Target, a bacterial DUF2529 domain-containing protein: MLKILATQFNGKLQTLTKQEDELFDVVRLLAQALVGQGKVYLDAYGEFEGLYPMLSDGPDQMKRVTKIKDHKTLHAVDRVLIFTPDTERSDLLASLARYDAWHTPYSIITLGDVTETLERSIAPLALKFDKGLLPAEDGSRHGLPSLALGAFLLTHILTQLQEMTEEWE

Starting nanobody (numbered sequentially, not by an antibody scheme): QWQLVESGGGLVQAGGSLRLSCTASGFAVSTFPMGWYRQTAGNEREWVAFISTRDVDLYADSVKGRFTISRDNAKNTVYLQMNSLKPEDTAVYYCAAFRWSLGKISWGQGTPVTVSS

Predicted structure:
């Protein structure tokens, strides 16, 4: 079973590496905060709240990339990176209304398909990663490592942002 | 000491082109991210373009597709090619070197650009 899971997950990762230009559009949006004297905020929903320790305790943490804080007003120079299982959540919609009012651009990465809500973001990414990777005898599927995929993507984004800010002494 | 000297500004008709140059001394342009900003009277400086030490380029939405940033390490110079100029591009343009480990930007003196209708 580990071999099947690993093979299926690697297949998804290979698909994502073929979409590197779209992923770089997310990085480009976020990098604008760094050149504009703003900050990048992670706003994560559902199981993606498990990503937050990567920003505070992980090896790829960056000073200007932090977890969004309750009641924090953002500005037009800031950027928000959103990870969400789906785009129909009322808590997400409330957050988007605030970001729109503040004129704070955002990118939404979702497990689901393209939606009207997803298209509100400047650098949207629909992962279409909503079916388990392991087959059962009854034809159903289980084993959906969506948080692992989110962590892989956040690692990529952080390392690309670091490379953009690289300097030599 | 670090210096950034801009040149190439001037008066140009709408739809025209200009190339700005930024020559650095005291450091190599290959070792720091570089950028261009612009400023109109009474306003804060506006970011225009950025180029990383790995030559990844970024642009403000208002100039995307019209402006191109580039780097010539042999001449220690960064360029901003400005095409399809509009009157709203009228500003003083500043070269910037990003010193993110120090939390600061080093600026040039600026070169004025006027785009007439």
């Amino acid at each position: 079973m580990l071999k099947i899971l690993a093979t299926q997950f690697n297949g998804k990762l290979q698909t994502l590496t073929k979409q590197e230009d779209e992923l770089f559009d997310v990085v480009r949006l976020l990098a604008q905060a760094l050149v504009g004297q703003g900050k990048v905020y992670l706003d994560a929903y559902g199981e993606f709240e498990g990503l937050y320790p990567m920003l505070s305790d992980g090896p790829d943490q960056m000073k200007r990339v932090t977890k969004i804080k309750d009641h924090k007003t953002l500005h037009a120079v800031d950027r928000v990176l959103i990870f969400t299982p789906d785009t129909e959540r009322s808590d997400l919609l409330a957050s988007l209304a605030r970001y729109d009012a503040w004129h704070t651009p955002y990118s939404i990465i979702t497990l689901g398909d393209v939606t009207e809500t997803l298209e509100r973001s400047i650098a949207p990414l629909a992962l279409k990663f909503d079916k388990g990777l392991l087959p059962a005898e009854d034809g159903s599927r289980h084993g959906l490592p969506s948080l692992a995929l989110g962590a892989f993507l956040l690692t990529h984004i952080l390392t690309q942002l670091q490379e953009m800010t690289e300097e030599w002494e | 000491q670090w210096q950034l000297v801009e040149s190439g500004g001037g008066l140009v008709q709408a739809g025209g082109s200009l190339r700005l140059s930024c020559t650095a001394s005291g450091f190599a342009v290959s070792t720091f991210p570089m950028g261009w900003y612009r400023q109109t009277a009474g306003n804060e400086r506006e970011w225009v373009a950025f180029i990383s030490t790995r030559d990844v380029d970024l642009y403000a939405d208002s100039v995307k597709g019209r402006f191109t940033i580039s780097r010539d390490n042999a001449k220690n110079t960064v360029y901003l090619q400005m095409n399809s100029l509009k009157p709203e591009d009228t500003a003083v343009y500043y070269c910037a070197a990003f010193r993110w480990s120090l939390g600061k930007i080093s600026w040039g003196q600026g070169t004025p650009v006027t785009v007439s209708s």

All structures and binding effects below were computed predictions, presumably reasonable but not measured.

## Mutant 1: Leu58Trp

Following the swap of leucine 58 to tryptophan in CDR2, the nanobody was predicted to bind more weakly. Leu58 had rested against the target's Arg28, Ala31 and Met164, whereas the mutant could not be placed reliably. The large indole probably did not fit among these helical residues. The starting design remained the current lead.

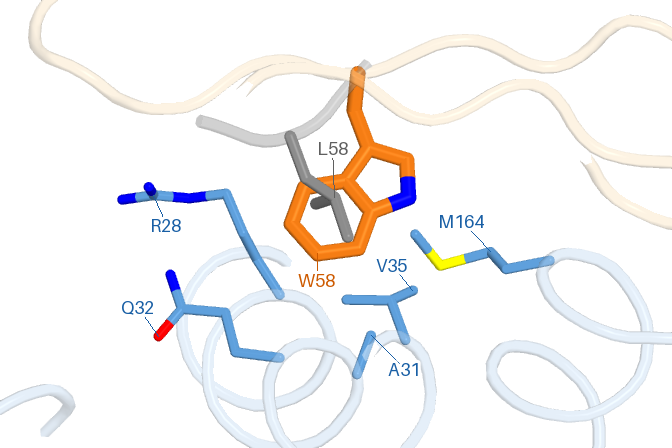
Leucine 58 to tryptophan, with the old side chain gray, the new one orange, and target residues Arg28, Ala31, Gln32, Val35 and Met164 blue. Dashes in these pictures mark polar contacts in a single prediction; the text goes by what most predictions agree on, which may be fewer bonds.

## Mutant 2: Phe32Met

Predicted affinity after changing phenylalanine 32 to methionine stayed about level with the current lead. Both side chains at this CDR1 position lay against the target's Glu167, suggesting that the contact did not require a ring. Phe32 was retained.

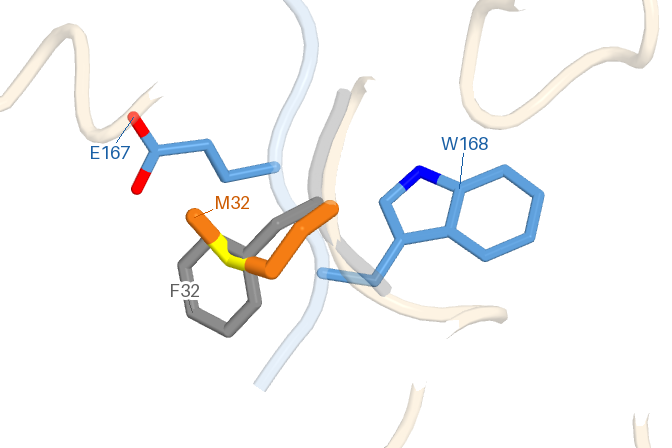
Phenylalanine 32 to methionine, beside target Glu167 and Trp168.

## Mutant 3: Leu58Asp

In the leucine 58 to aspartate mutant, the modelled interaction was weakened. Leucine's contacts with target Arg28, Ala31 and Met164 gave way to an uncertain binding arrangement. Although aspartate could in principle pair with the arginine, losing nonpolar surface and putting a charge beside alanine and methionine probably cost more. Leu58 stayed.

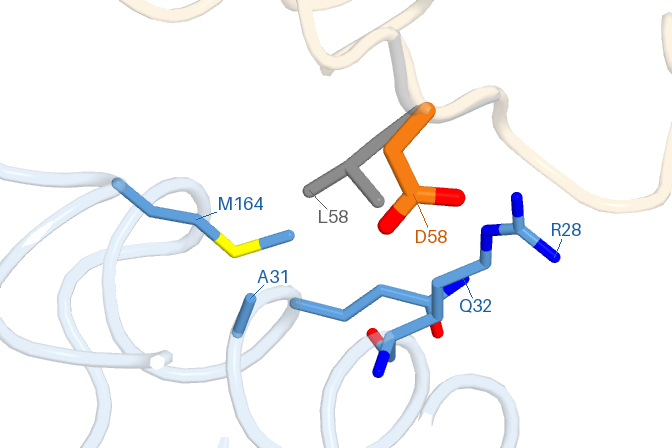
Leucine 58 to aspartate, overlaid on the earlier pose with target Arg28, Ala31, Gln32 and Met164.

## Mutant 4: Trp100Ser

After the swap of tryptophan 100 to serine in CDR3, the nanobody was expected to bind less strongly. Trp100 had leaned on target Val35 and Thr165 while its backbone hydrogen-bonded to Glu167. No dependable complex emerged with serine, which has the same backbone groups, so side-chain packing seemed to matter here. The swap was dropped.

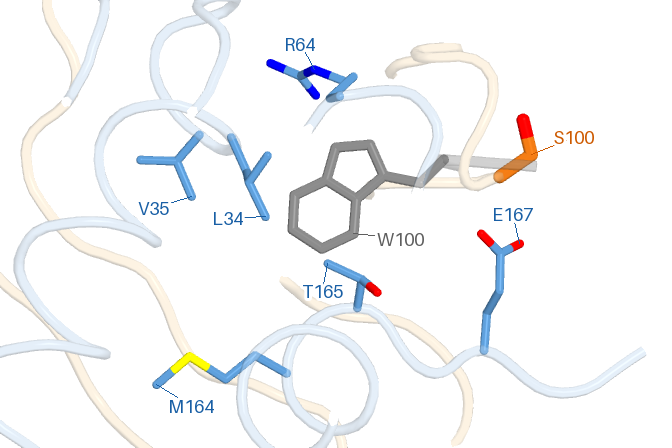
Tryptophan 100 to serine, overlaid on the earlier pose near target Leu34, Val35, Thr165 and Glu167.

## Mutant 5: Trp100Phe

Computed affinity increased over the current lead when tryptophan 100 was changed to phenylalanine. Phe100 lost the contact with target Val35 but kept the packing against Thr165 and the backbone hydrogen bond to Glu167. Elsewhere, the nanobody's Pro33 gained a contact with target Glu166. A smaller aromatic ring may have let the loops settle better while preserving nonpolar contact. This mutant became the current lead.

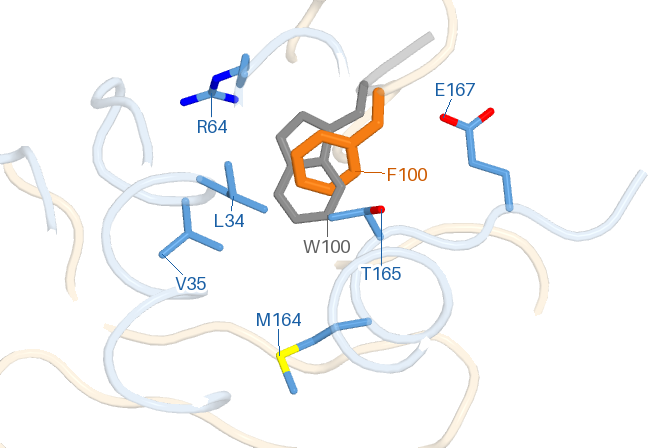
Tryptophan 100 to phenylalanine, among target Leu34, Val35, Arg64, Met164, Thr165 and Glu167.

## Mutant 6: Asp57Thr

In the aspartate 57 to threonine mutant, the predicted interaction was essentially preserved. This CDR2 residue only grazed the target's Arg28 in either form, so its negative charge apparently contributed little. The current lead kept Asp57.

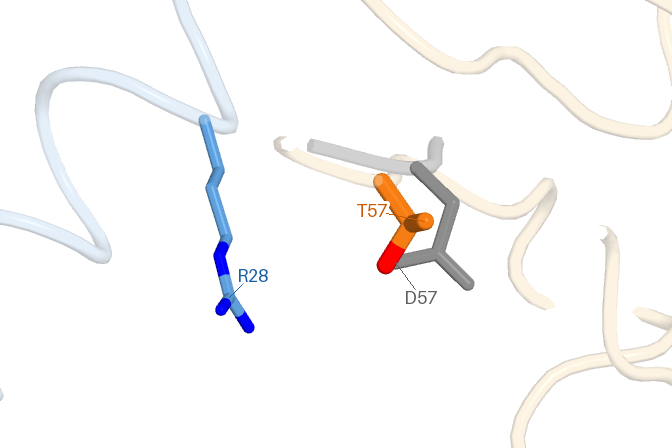
Aspartate 57 to threonine, near target Arg28.

## Mutant 7: Val56Ile

Following the swap of valine 56 to isoleucine in CDR2, the nanobody was predicted to bind about as strongly as before. Both branched, nonpolar side chains met the target's Phe24, while the contact between nanobody Pro33 and target Glu166 disappeared. The extra carbon brought no evident benefit, and Val56 stayed.

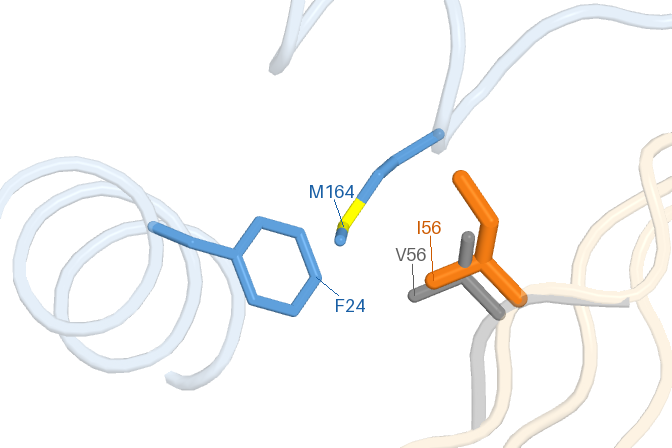
Valine 56 to isoleucine, beside target Phe24 and Met164.

## Mutant 8: Phe100Arg

Relative to the current lead, modelled affinity fell sharply on changing phenylalanine 100 to arginine. The ring had sat against target Thr165, with the backbone bonded to Glu167, but the mutant had no trustworthy placement. A flexible, charged chain was probably a poor substitute for an aromatic ring near the target's nonpolar Leu34 and positive Arg64. Phe100 was retained.

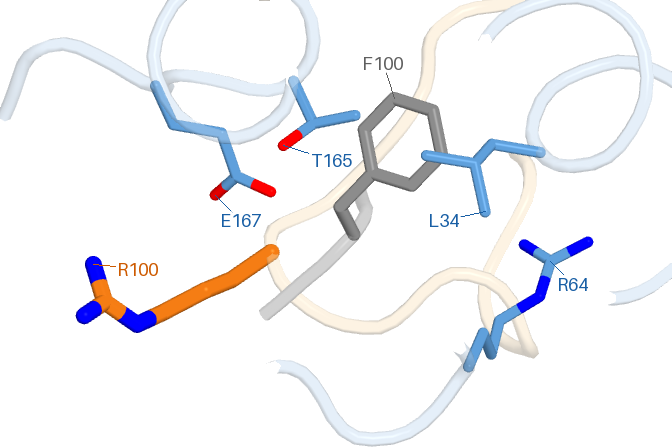
Phenylalanine 100 to arginine, overlaid on the earlier pose with target Leu34, Arg64, Thr165 and Glu167.

## Mutant 9: Ser52Thr

In the serine 52 to threonine mutant, the computed interaction was greatly weakened. Ser52 in CDR2 had nestled against the target's Met164, and with threonine the binding geometry became uncertain. Threonine keeps the hydroxyl but adds a methyl on the beta carbon, so branching close to the backbone may have crowded this spot. The swap was discarded.

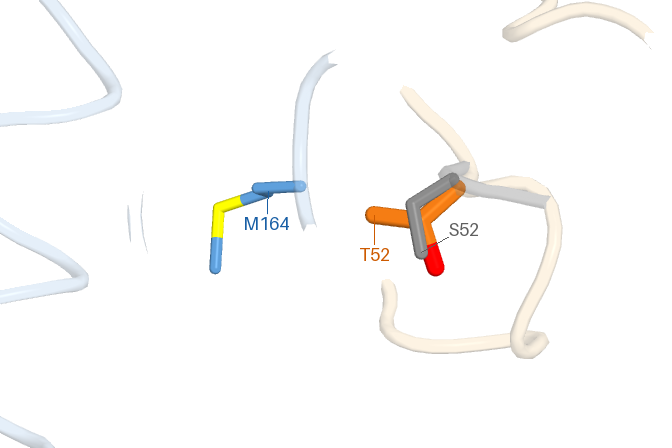
Serine 52 to threonine, overlaid on the earlier pose beside target Met164.

## Mutant 10: Ser52Asn

With serine 52 changed to asparagine, the nanobody was expected to bind about as well as the current lead. Asn52 kept the contact with target Met164 and added a hydrogen bond to its backbone, without a net gain. Since asparagine is larger than serine but unbranched at the beta carbon, shape seemed more important here than size alone. Ser52 stayed.

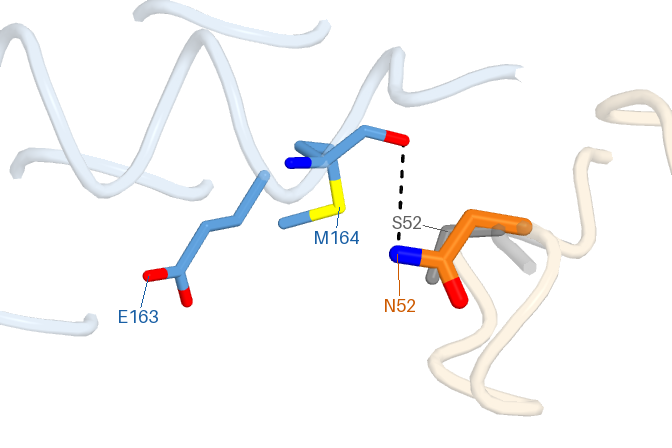
Serine 52 to asparagine, beside target Glu163 and Met164.

## Mutant 11: Thr31Asn

Predicted affinity was roughly maintained after the swap of threonine 31 to asparagine in CDR1. Both residues lay against the target's Trp168 and shared a backbone-to-backbone hydrogen bond with it. Asn31 also bonded to the backbone of target Glu169, which may merely have replaced a bond to water. The swap was not carried forward.

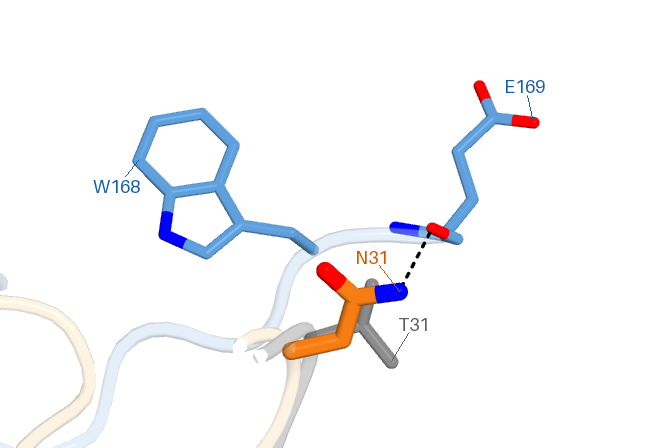
Threonine 31 to asparagine, beside target Trp168 and Glu169.

## Mutant 12: Phe50Leu and Phe100Arg

In the mutant combining phenylalanine 50 to leucine with phenylalanine 100 to arginine, the modelled interaction was much weaker. Phe50 in CDR2 had covered target Val35 and Met164, and Phe100 had engaged target Thr165 and Glu167. No reliable complex was obtained without the two rings. Arg100 had already caused a large predicted loss alone, so the effect of Leu50 could not be separated. Neither swap was kept.

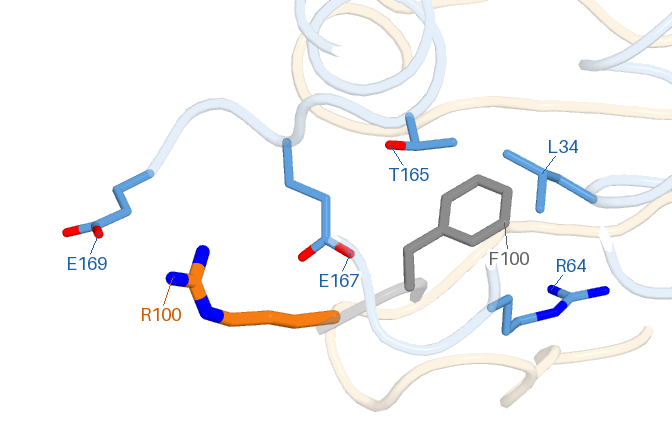
Phenylalanine 100 to arginine in the double mutant, overlaid on the earlier pose with target Leu34, Arg64, Thr165, Glu167 and Glu169.

## Mutant 13: Thr53Val

Following the swap of threonine 53 to valine in CDR2, the nanobody was predicted to bind more strongly. Thr53 had hydrogen-bonded to the backbone of target Glu166 and touched Trp168. Valine, nearly the same shape with a methyl in place of the hydroxyl, gave up the bond and packed against both residues. Nonpolar contact beside the indole was apparently worth more than that bond. Val53 joined Phe100 in the current lead.

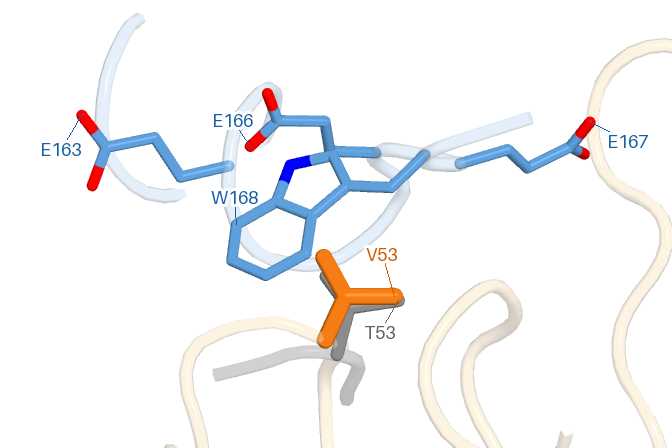
Threonine 53 to valine, among target Glu163, Glu166, Glu167 and Trp168.

## Mutant 14: Ile105His

Computed affinity changed little from the current lead on going from isoleucine 105 to histidine. This CDR3 residue had brushed target Val35 and Gln37, and histidine brushed only Val35. Contacts of nanobody Phe32 with target Glu169 and nanobody Pro33 with target Thr165 were also lost, at no clear cost. The position appeared peripheral, and Ile105 stayed.

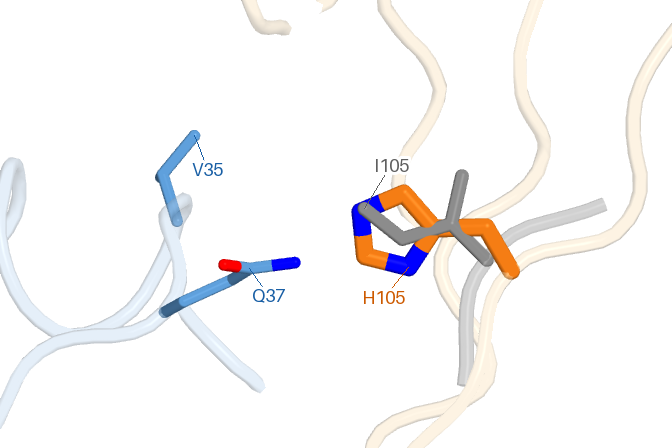
Isoleucine 105 to histidine, near target Val35 and Gln37.

## Mutant 15: Phe50Ser

In the phenylalanine 50 to serine mutant, the predicted interaction was severely weakened. Phe50 had bridged the target's Val35 and Met164, and without it the nanobody found no convincing position. A small polar side chain presumably left a gap over these hydrophobic helical residues. The current lead kept Phe50.

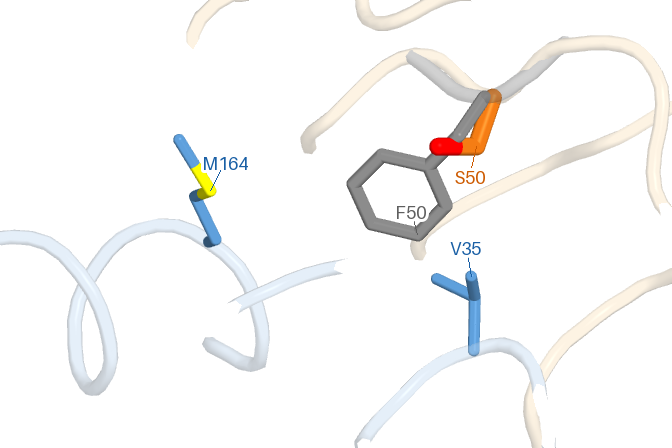
Phenylalanine 50 to serine, overlaid on the earlier pose with target Val35 and Met164.

## Mutant 16: Ser30Phe

After the swap of serine 30 to phenylalanine in CDR1, the nanobody was expected to bind much as before. Either residue made only glancing contact with target Trp168, although the nanobody's neighboring Thr31 gained a contact with target Glu169. The added ring seemed too far out to find a partner and was not kept.

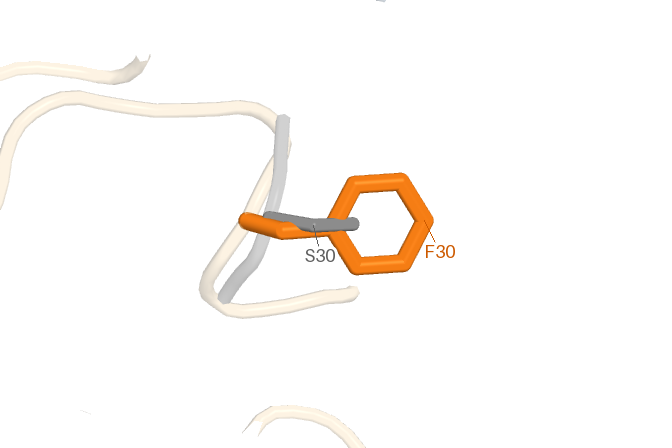
Serine 30 to phenylalanine, with no target residue close enough to be drawn.

## Mutant 17: Tyr59Phe and Gly103Asp

With tyrosine 59 changed to phenylalanine and glycine 103 to aspartate, modelled affinity rose above that of the current lead. Position 59 in CDR2 scarcely reached target Gln32 before or after. In CDR3, Gly103 had made no consistent contact, whereas Asp103 formed a salt bridge with Lys63 in a target loop. Nanobody Leu58 also gained contact with target Ala31, while nanobody Pro33 lost contact with target Thr165. The charge pair was a plausible contributor, but neither swap was tested alone, so the credit belonged to the combination. Both were carried forward.

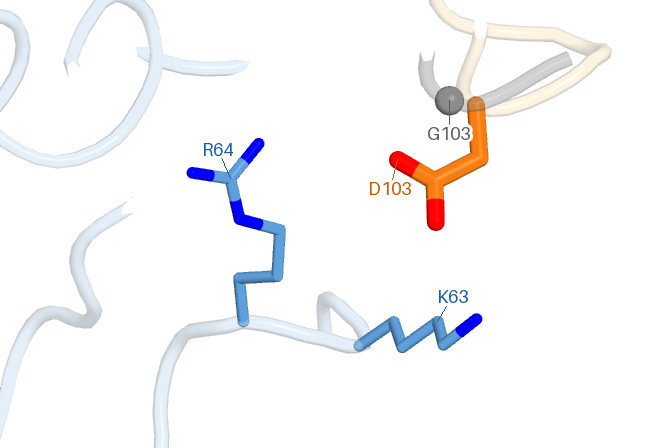
Glycine 103 to aspartate, beside target Lys63 and Arg64.

## What the predictions favored

The best design of the series carried Val53, Phe59, Phe100 and Asp103. Its predicted binding ranked far above that of the starting nanobody, and its interface was modelled with moderate confidence.

Final nanobody: QWQLVESGGGLVQAGGSLRLSCTASGFAVSTFPMGWYRQTAGNEREWVAFISVRDVDLFADSVKGRFTISRDNAKNTVYLQMNSLKPEDTAVYYCAAFRFSLDKISWGQGTPVTVSS

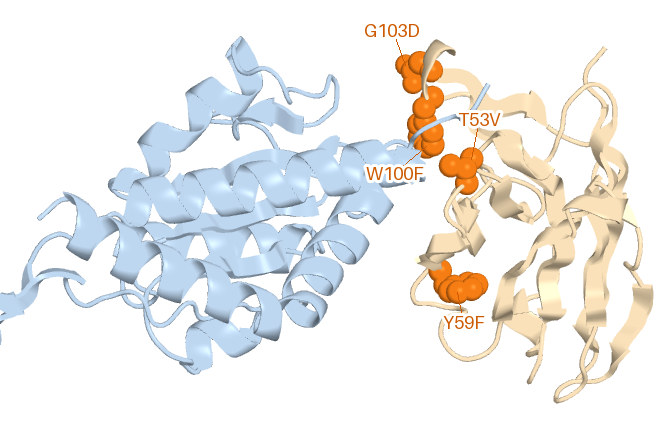
The whole final complex, with the target pale blue, the nanobody pale orange and the side chains that differ from the start as orange spheres.

Over the target's helices, the predictions favored a fitted hydrophobic surface. The nanobody's aromatic Phe50 spanned target Val35 and Met164, and its medium-sized Leu58 met target Arg28, Ala31 and Met164. Nanobody Val56 added to the cover of Met164. The nanobody's Trp47 and Phe98 also enclosed target Val35, and its Tyr37 bonded to that residue's backbone, though these three were never varied.

Along the target's acidic C-terminal loop, the predictions favored backbone hydrogen bonds supported by nonpolar packing. Phenylalanine did best of the residues tried at nanobody position 100, and valine outperformed threonine at 53. Nanobody Thr31 bonded to target Trp168, and nanobody Phe100 and Ser101 to target Glu167. Complementary charges completed the interface, with nanobody Arg54 facing target Glu166 and nanobody Asp103, introduced together with Phe59, facing target Lys63.

The swaps tried at nanobody positions 30, 31, 32, 56, 57 and 105 made little predicted difference, and extra hydrogen bonds from asparagine at 31 or 52 brought no gain. The predictions argued against serine at 50, beta-branched threonine at 52, bulky tryptophan or charged aspartate at 58, and replacing the aromatic ring at 100 with serine or arginine.